Interviewer: The target is an N-acetyltransferase from Pseudomonadota, with the sequence: MTTPRITPPEDAIRHDDGERNGTFFVEREGRRVAELTYRMLGETALVDHTWVDPKLRGGKLAPKLVEAVVEWARHENRKISPACSYVRMVMDRHPDAYRDVRKP

The starting minibinder is: SLEYSIRLLGREWKERFRRKFPGISRREIDRRVDRLQDEFRRAAAPYVRYYERYGNNYDGVRDTDFHRAYRQFLDDLDDLEDEFEAQARAQ

Predicted starting complex, target first:
């Protein structure tokens, strides 16, 4: 099978949306380099893990993952419970920006 | 902190079980979840320093023994839900 030498844009956020859980992730050259996972508890997405390849740490990947899950939750009328420390820190730092999506 | 995250996870799962299984006593639900939290605390104890240093949650914690213990805890909660579902159907 022959594939053209056109690569997709780097850092495109992809979403595996399962019934019980889901993952937002980024791949580079067929390898997963960043991900954010959640479990659905009713209408609440319990975000329990955020990971970025250590060599890419401190860049835009983790913020993009948070932005993706937040926009998804808003669109689907869901709340986020930030069980992972990173997402909790982001939401704690910007309480007004996430008031509509963060579970009380 | 890791303890805060453990307590939040336990609270969310207790809330879910209480709502989903009204025929199972709240005390039994709470006791079963507390036991799993305690099992996870014990399994995670050797790795608390590692979690606090590297568990900023976007810095490569995925493949550690801590992460494996955490995944076991989540699997145990899923198994508990399946058990409660079976109890509810038998009633």
């Amino acid at each position: 099978m022959t594939t053209p030498r056109i690569t997709p844009p780097e850092d495109a956020i992809r979403h595996d949306d399962g019934e019980r859980n889901g993952t937002f992730f980024v791949e580079r050259e067929g390898r997963r380099v960043a991900e954010l996972t959640y479990r659905m508890l009713g209408e609440t997405a319990l975000v329990d893990h955020t990971w970025v390849d250590p060599k890419l740490r401190g860049g835009k990947l983790a913020p993009k993952l948070v932005e993706a899950v937040v926009e998804w939750a808003r669109h689907e009328n869901r709340k986020i419970s930030p069980a992972c420390s990173y997402v909790r820190m982001v939401m704690d730092r910007h309480p007004d920006a996430y008031r509509d999506v963060r579970k009380p | 902190s890791l303890e805060y995250s453990i307590r939040l996870l336990g609270r969310e799962w207790k809330e879910r079980f209480r709502r989903k299984f009204p025929g199972i006593s709240r005390r039994e639900i709470d006791r079963r979840v507390d036991r799993l939290q305690d099992e996870f605390r014990r399994a995670a104890a050797p790795y608390v320093r590692y979690y606090e240093r590297y568990g900023n949650n976007y810095d490569g914690v995925r493949d550690t023994d801590f992460h494996r213990a955490y995944r076991q805890f989540l699997d145990d909660l899923d198994d508990l839900e399946d058990e409660f579902e079976a109890q509810a159907r038998a009633q």

Designer: Every structure and effect here comes from a computed assessment of the interface, not from measurement.

Interviewer: What happens when the binder takes L9->I in helix 1 and D59->Q in a loop?

Designer: The pair brings a large predicted gain and becomes the running best. The start has no reliable placement on the target, but now I9 rests against target L46 and A83. Q59 contacts target T50, W51, V52, A62 and Y86, with a backbone-to-backbone hydrogen bond to V52. Neither mutation can be credited alone.

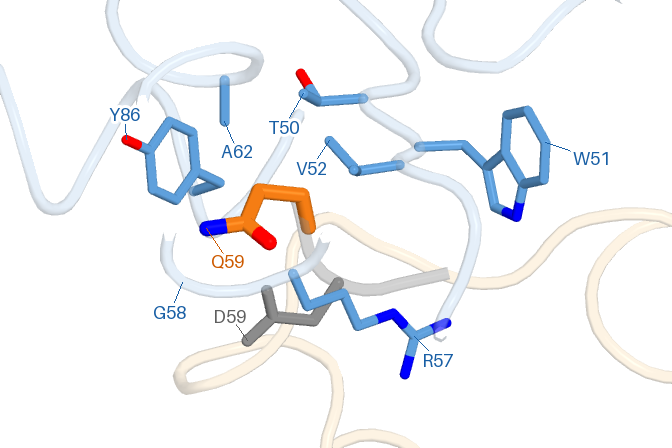
D59->Q near target W51, V52 and Y86, with the old binder laid onto the new pose, the old side chain gray, the new one orange and target residues blue. Only one of the repeated predictions is pictured each time, with dashes for its possible hydrogen bonds; only those that persist from model to model count as bonds in the text.

Interviewer: What about L8->I, in helix 1?

Designer: It ranks far worse. Leucine touches target P82 and A83, while isoleucine reaches only A83, and binder S1 and S5 lose their hydrogen bonds to target R88. Branching closer to the backbone may fit this patch poorly.

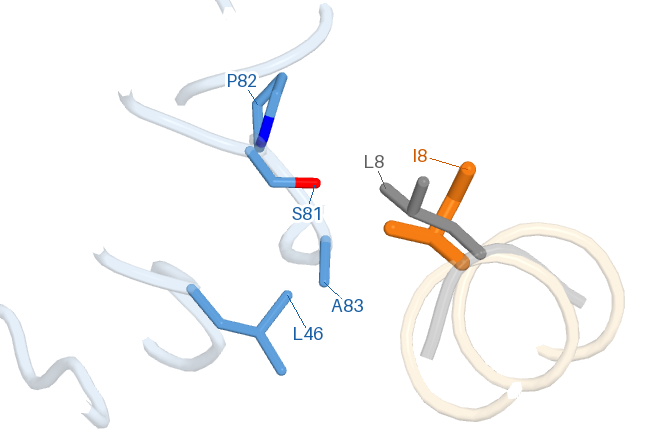
L8->I beside target P82 and A83.

Interviewer: And L8->P with Y51->E in helix 3?

Designer: Together they are predicted to impair binding greatly, and the binder's placement becomes uncertain. Proline could distort helix 1 and give up leucine's contacts with target P82 and A83. Binder Y51 only grazes target A83, S85 and R88, but its replacement may contribute too.

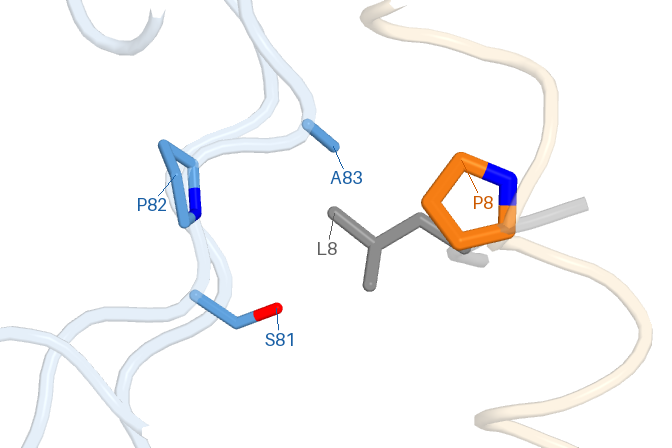
L8->P near target S81, P82 and A83, with the variant laid onto the earlier design's pose.

Interviewer: How does E12->M in helix 1 fare alongside L74->F in helix 4?

Designer: That is a large predicted loss, with no dependable docking arrangement. In the running best, E12 hydrogen-bonds to target S81 and forms a salt bridge with target K103, while L74 lies against target R39 and D48. Methionine lacks the charge and phenylalanine adds bulk, so either could be responsible.

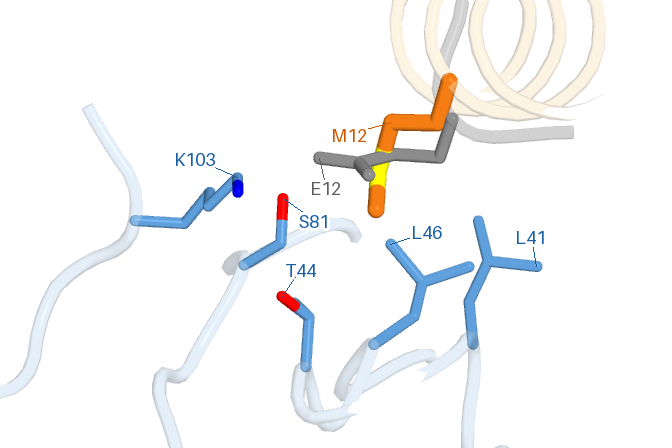
E12->M among target L41, L46, S81 and K103.

Interviewer: Back at binder position 8, what does L8->M do?

Designer: It is computed to be strongly unfavorable. Like isoleucine, methionine keeps target A83 but misses P82, and the same hydrogen bonds to target R88 disappear. I infer that leucine's shape matters, beyond its being hydrophobic.

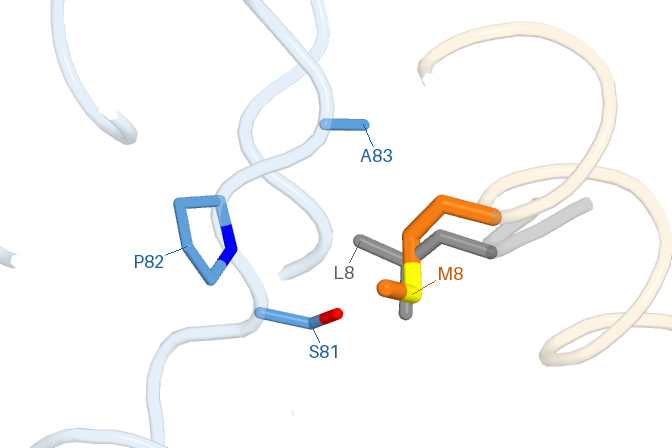
L8->M beside target S81, P82 and A83.

Interviewer: What about L74->W on its own?

Designer: It ranks worse. Tryptophan still touches target R39 and D48 and adds L46, but the backbone hydrogen bond to R39 goes, as does binder D75's salt bridge to it. The large ring may disturb the polar contacts around that arginine.

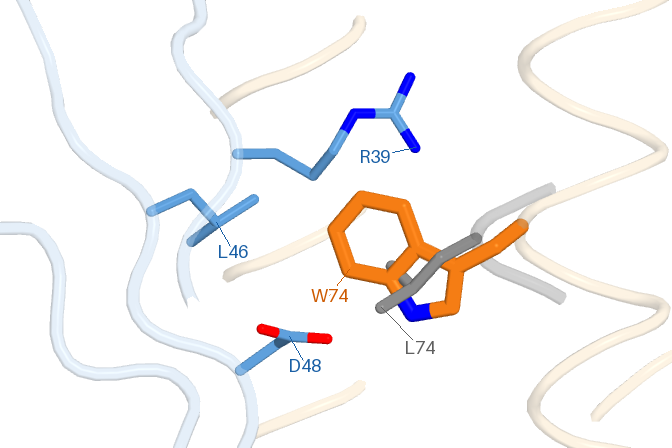
L74->W with target R39, L46 and D48.

Interviewer: And S5->T, in helix 1?

Designer: This is predicted to improve binding, and it joins the running best. Threonine keeps serine's hydrogen bonds to target R88 and the A83 backbone, and also nestles against A83. The added methyl group plausibly explains the gain, although a few contacts elsewhere drop away.

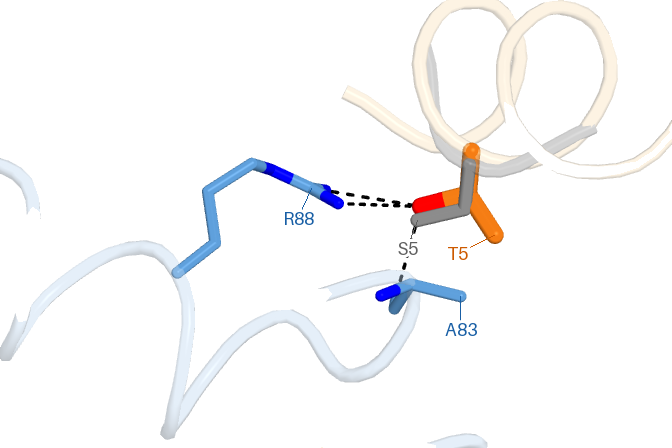
S5->T next to target A83 and R88.

Interviewer: How does the loop mutation N56->Y compare?

Designer: It is a predicted loss. Asparagine brushes target C84, S85 and Y86, whereas tyrosine finds no lasting contact. The ring may be too large here, though such light contacts offer little explanation.

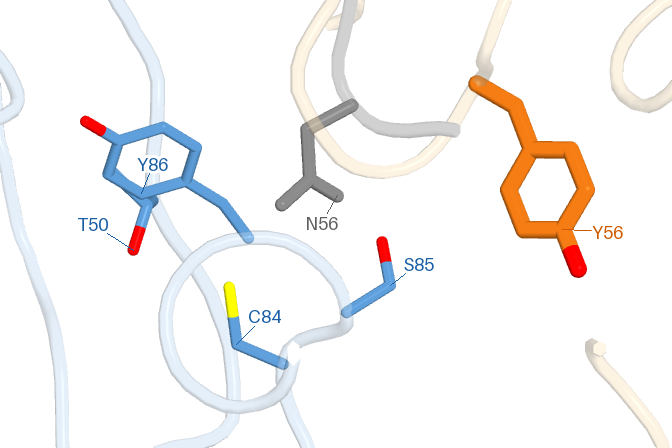
N56->Y near target C84, S85 and Y86.

Interviewer: Suppose T5->F is combined with L74->Y?

Designer: The variant ranks far worse and has no trustworthy pose. Phenylalanine removes the hydroxyl that bonds to target A83 and R88, while tyrosine puts a ring where leucine meets target R39 and D48. Their effects cannot be separated.

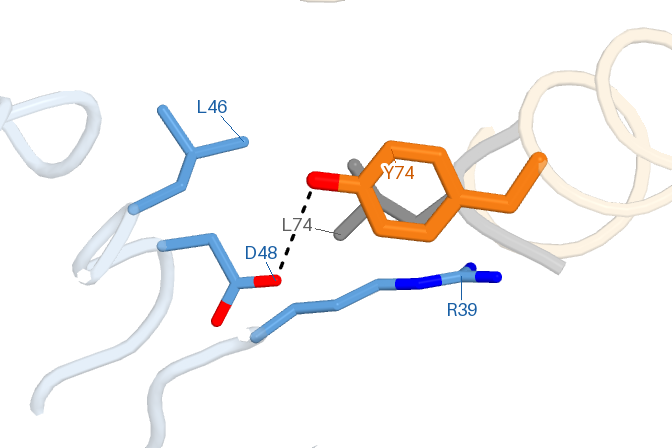
L74->Y with target R39, L46 and D48.

Interviewer: What does E12->Y do?

Designer: It is predicted to destabilize the complex greatly. Tyrosine lies against target L41, T44, L46 and S81, but gives up the S81 hydrogen bond and the salt bridge to target K103. Binder E15 loses its K103 bridge as well, suggesting that packing cannot replace charge pairing here.

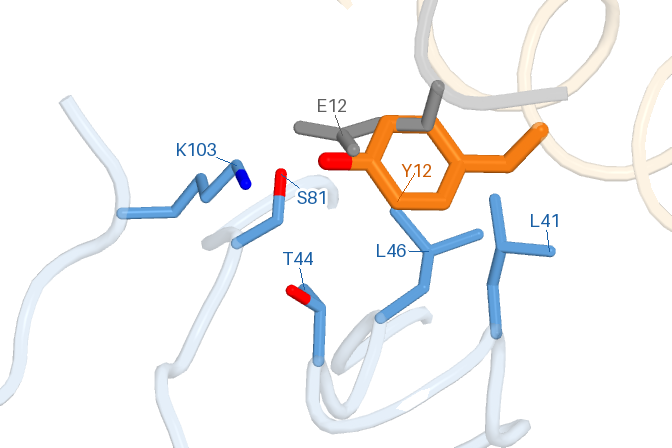
E12->Y among target L41, T44, L46, S81 and K103.

Interviewer: And D78->W, in helix 4?

Designer: That is computed to be unfavorable. Aspartate's salt bridge with target R39 gives way to tryptophan lying against target R20, N21 and R39. This positively charged patch seems better served by an acid.

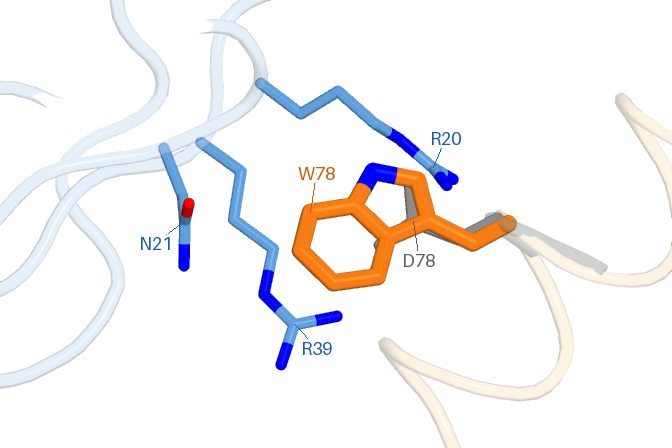
D78->W near target R20, N21 and R39.

Interviewer: In the same helix, what about Y70->R?

Designer: It ranks about the same, so Y70 stays. Tyrosine hydrogen-bonds to the backbone of target D48, while arginine makes a salt bridge with D48 and a hydrogen bond to target H49. Contacts shift elsewhere too, with binder L74 losing its backbone bond to target R39, so gains and losses may cancel.

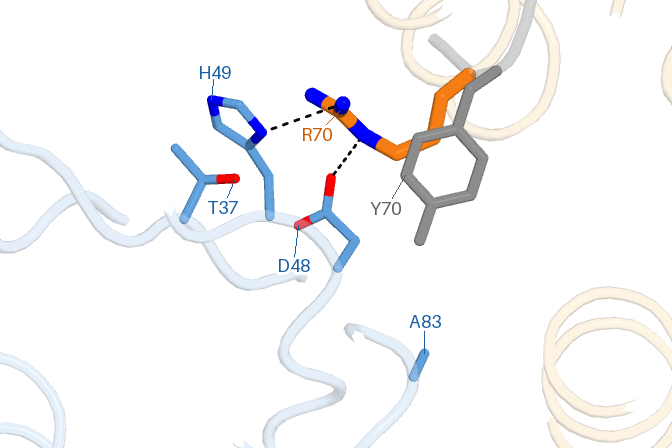
Y70->R beside target D48 and H49.

Interviewer: How does W13->Y, in helix 1, turn out?

Designer: It is predicted to stabilize the complex and is carried forward. Both rings lean on target L41, so the local contacts do not explain the gain. Elsewhere, binder Y51 acquires a hydrogen bond to target R88, while binder T5 and H67 lose packing against target A83 and H49, respectively. The smaller ring may let the binder settle differently.

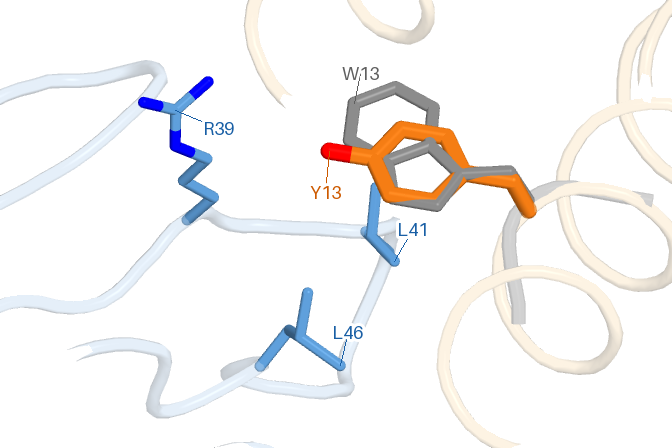
W13->Y with target R39, L41 and L46.

Interviewer: What about E81->W, in helix 4?

Designer: Predicted binding is essentially unchanged, and the running best keeps E81. Glutamate hardly reaches target R20, whereas tryptophan contacts both R20 and L41. Binder Q59 meanwhile loses a hydrogen bond to target R57. More contact at one position need not mean a better rank.

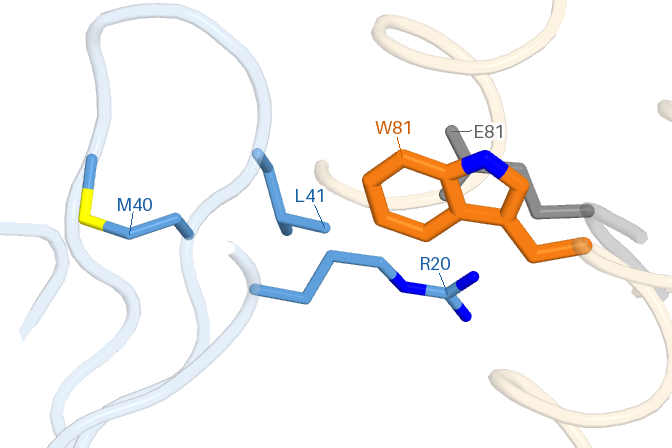
E81->W near target R20, M40 and L41.

Interviewer: And Q59->F together with H67->Y in helix 4?

Designer: The pair is computed to be about neutral and is not kept. Phenylalanine touches target V52 and R57 but lacks glutamine's hydrogen bond to R57. Tyrosine sits against target H49, which histidine only skims. Added packing may offset lost hydrogen bonds, but the individual effects are unknown.

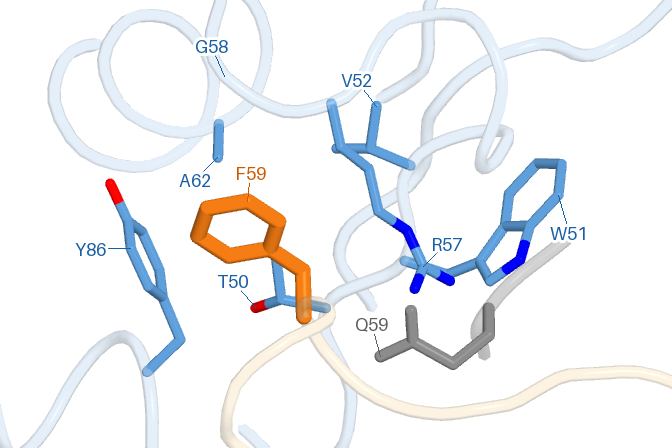
Q59->F near target V52 and R57, with the old binder laid onto the new pose.

Interviewer: What happens with I9->E?

Designer: It brings a large predicted loss, and the binder no longer docks in a clear position. Isoleucine covers target A83, and burying a charge against that nonpolar side chain is probably costly.

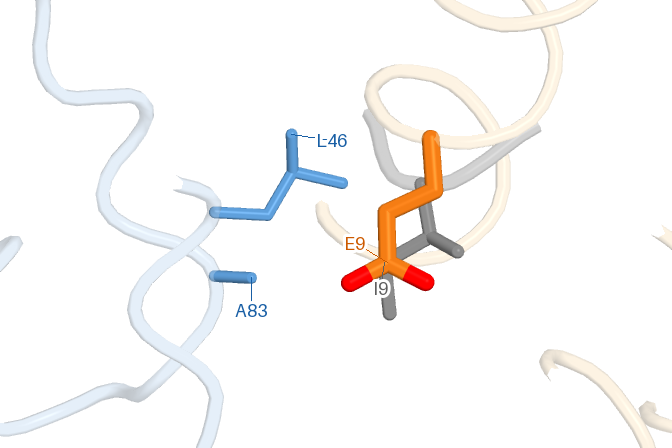
I9->E beside target L46 and A83.

Interviewer: How about S1->Y at the binder's N-terminus with Y58->L in a loop?

Designer: That variant ranks worse. Position 1 scarcely meets target R88 either way, while L58 loses tyrosine's contact with target W51. Hydrogen bonds from binder Y51, N56 and Q59 also vanish. The aromatic contact may steady the loop, but neither mutation is isolated.

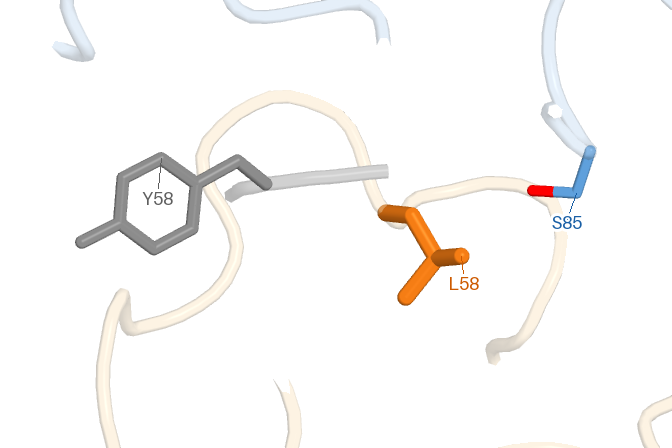
Y58->L with target S85, the old binder laid onto the new pose.

Interviewer: Which design ranks best overall?

Designer: The one carrying S5->T, L9->I, W13->Y and D59->Q, which ranks far better than the start and has a confidently predicted interface.

Its sequence is: SLEYTIRLIGREYKERFRRKFPGISRREIDRRVDRLQDEFRRAAAPYVRYYERYGNNYQGVRDTDFHRAYRQFLDDLDDLEDEFEAQARAQ

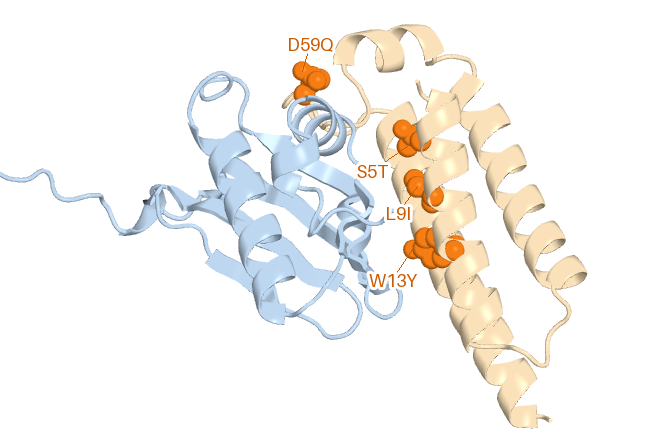
The whole final complex, with the target pale blue, the binder pale orange and side chains that differ from the start as orange spheres.

Interviewer: So what does this target want from a binder?

Designer: In helix 1, the predictions favor leucine at position 8 against target P82 and A83, with a nonpolar residue such as isoleucine at 9. They prefer threonine at 5, bonding to target R88, and tyrosine at 13 on target L41. Glutamate at 12 pairs with target S81 and K103, supported by binder E15.

In helix 4, they favor leucine at 74 among acids, with binder D75 and D78 facing target R39 and binder D82 facing target R20. Position 70 tolerates arginine and 81 tolerates tryptophan, without predicted benefit. In the modelled loop, binder N56 and N57 hydrogen-bond around target S85, aromatic Y58 meets target W51, and Q59 bonds to target R57.

The predictions argue against reshaping binder L8, putting an acid at 9, or placing large aromatics at 12, 56, 74 or 78. They favor closely fitting side chains around target A83, with the salt bridges to target K103 and R39 kept intact.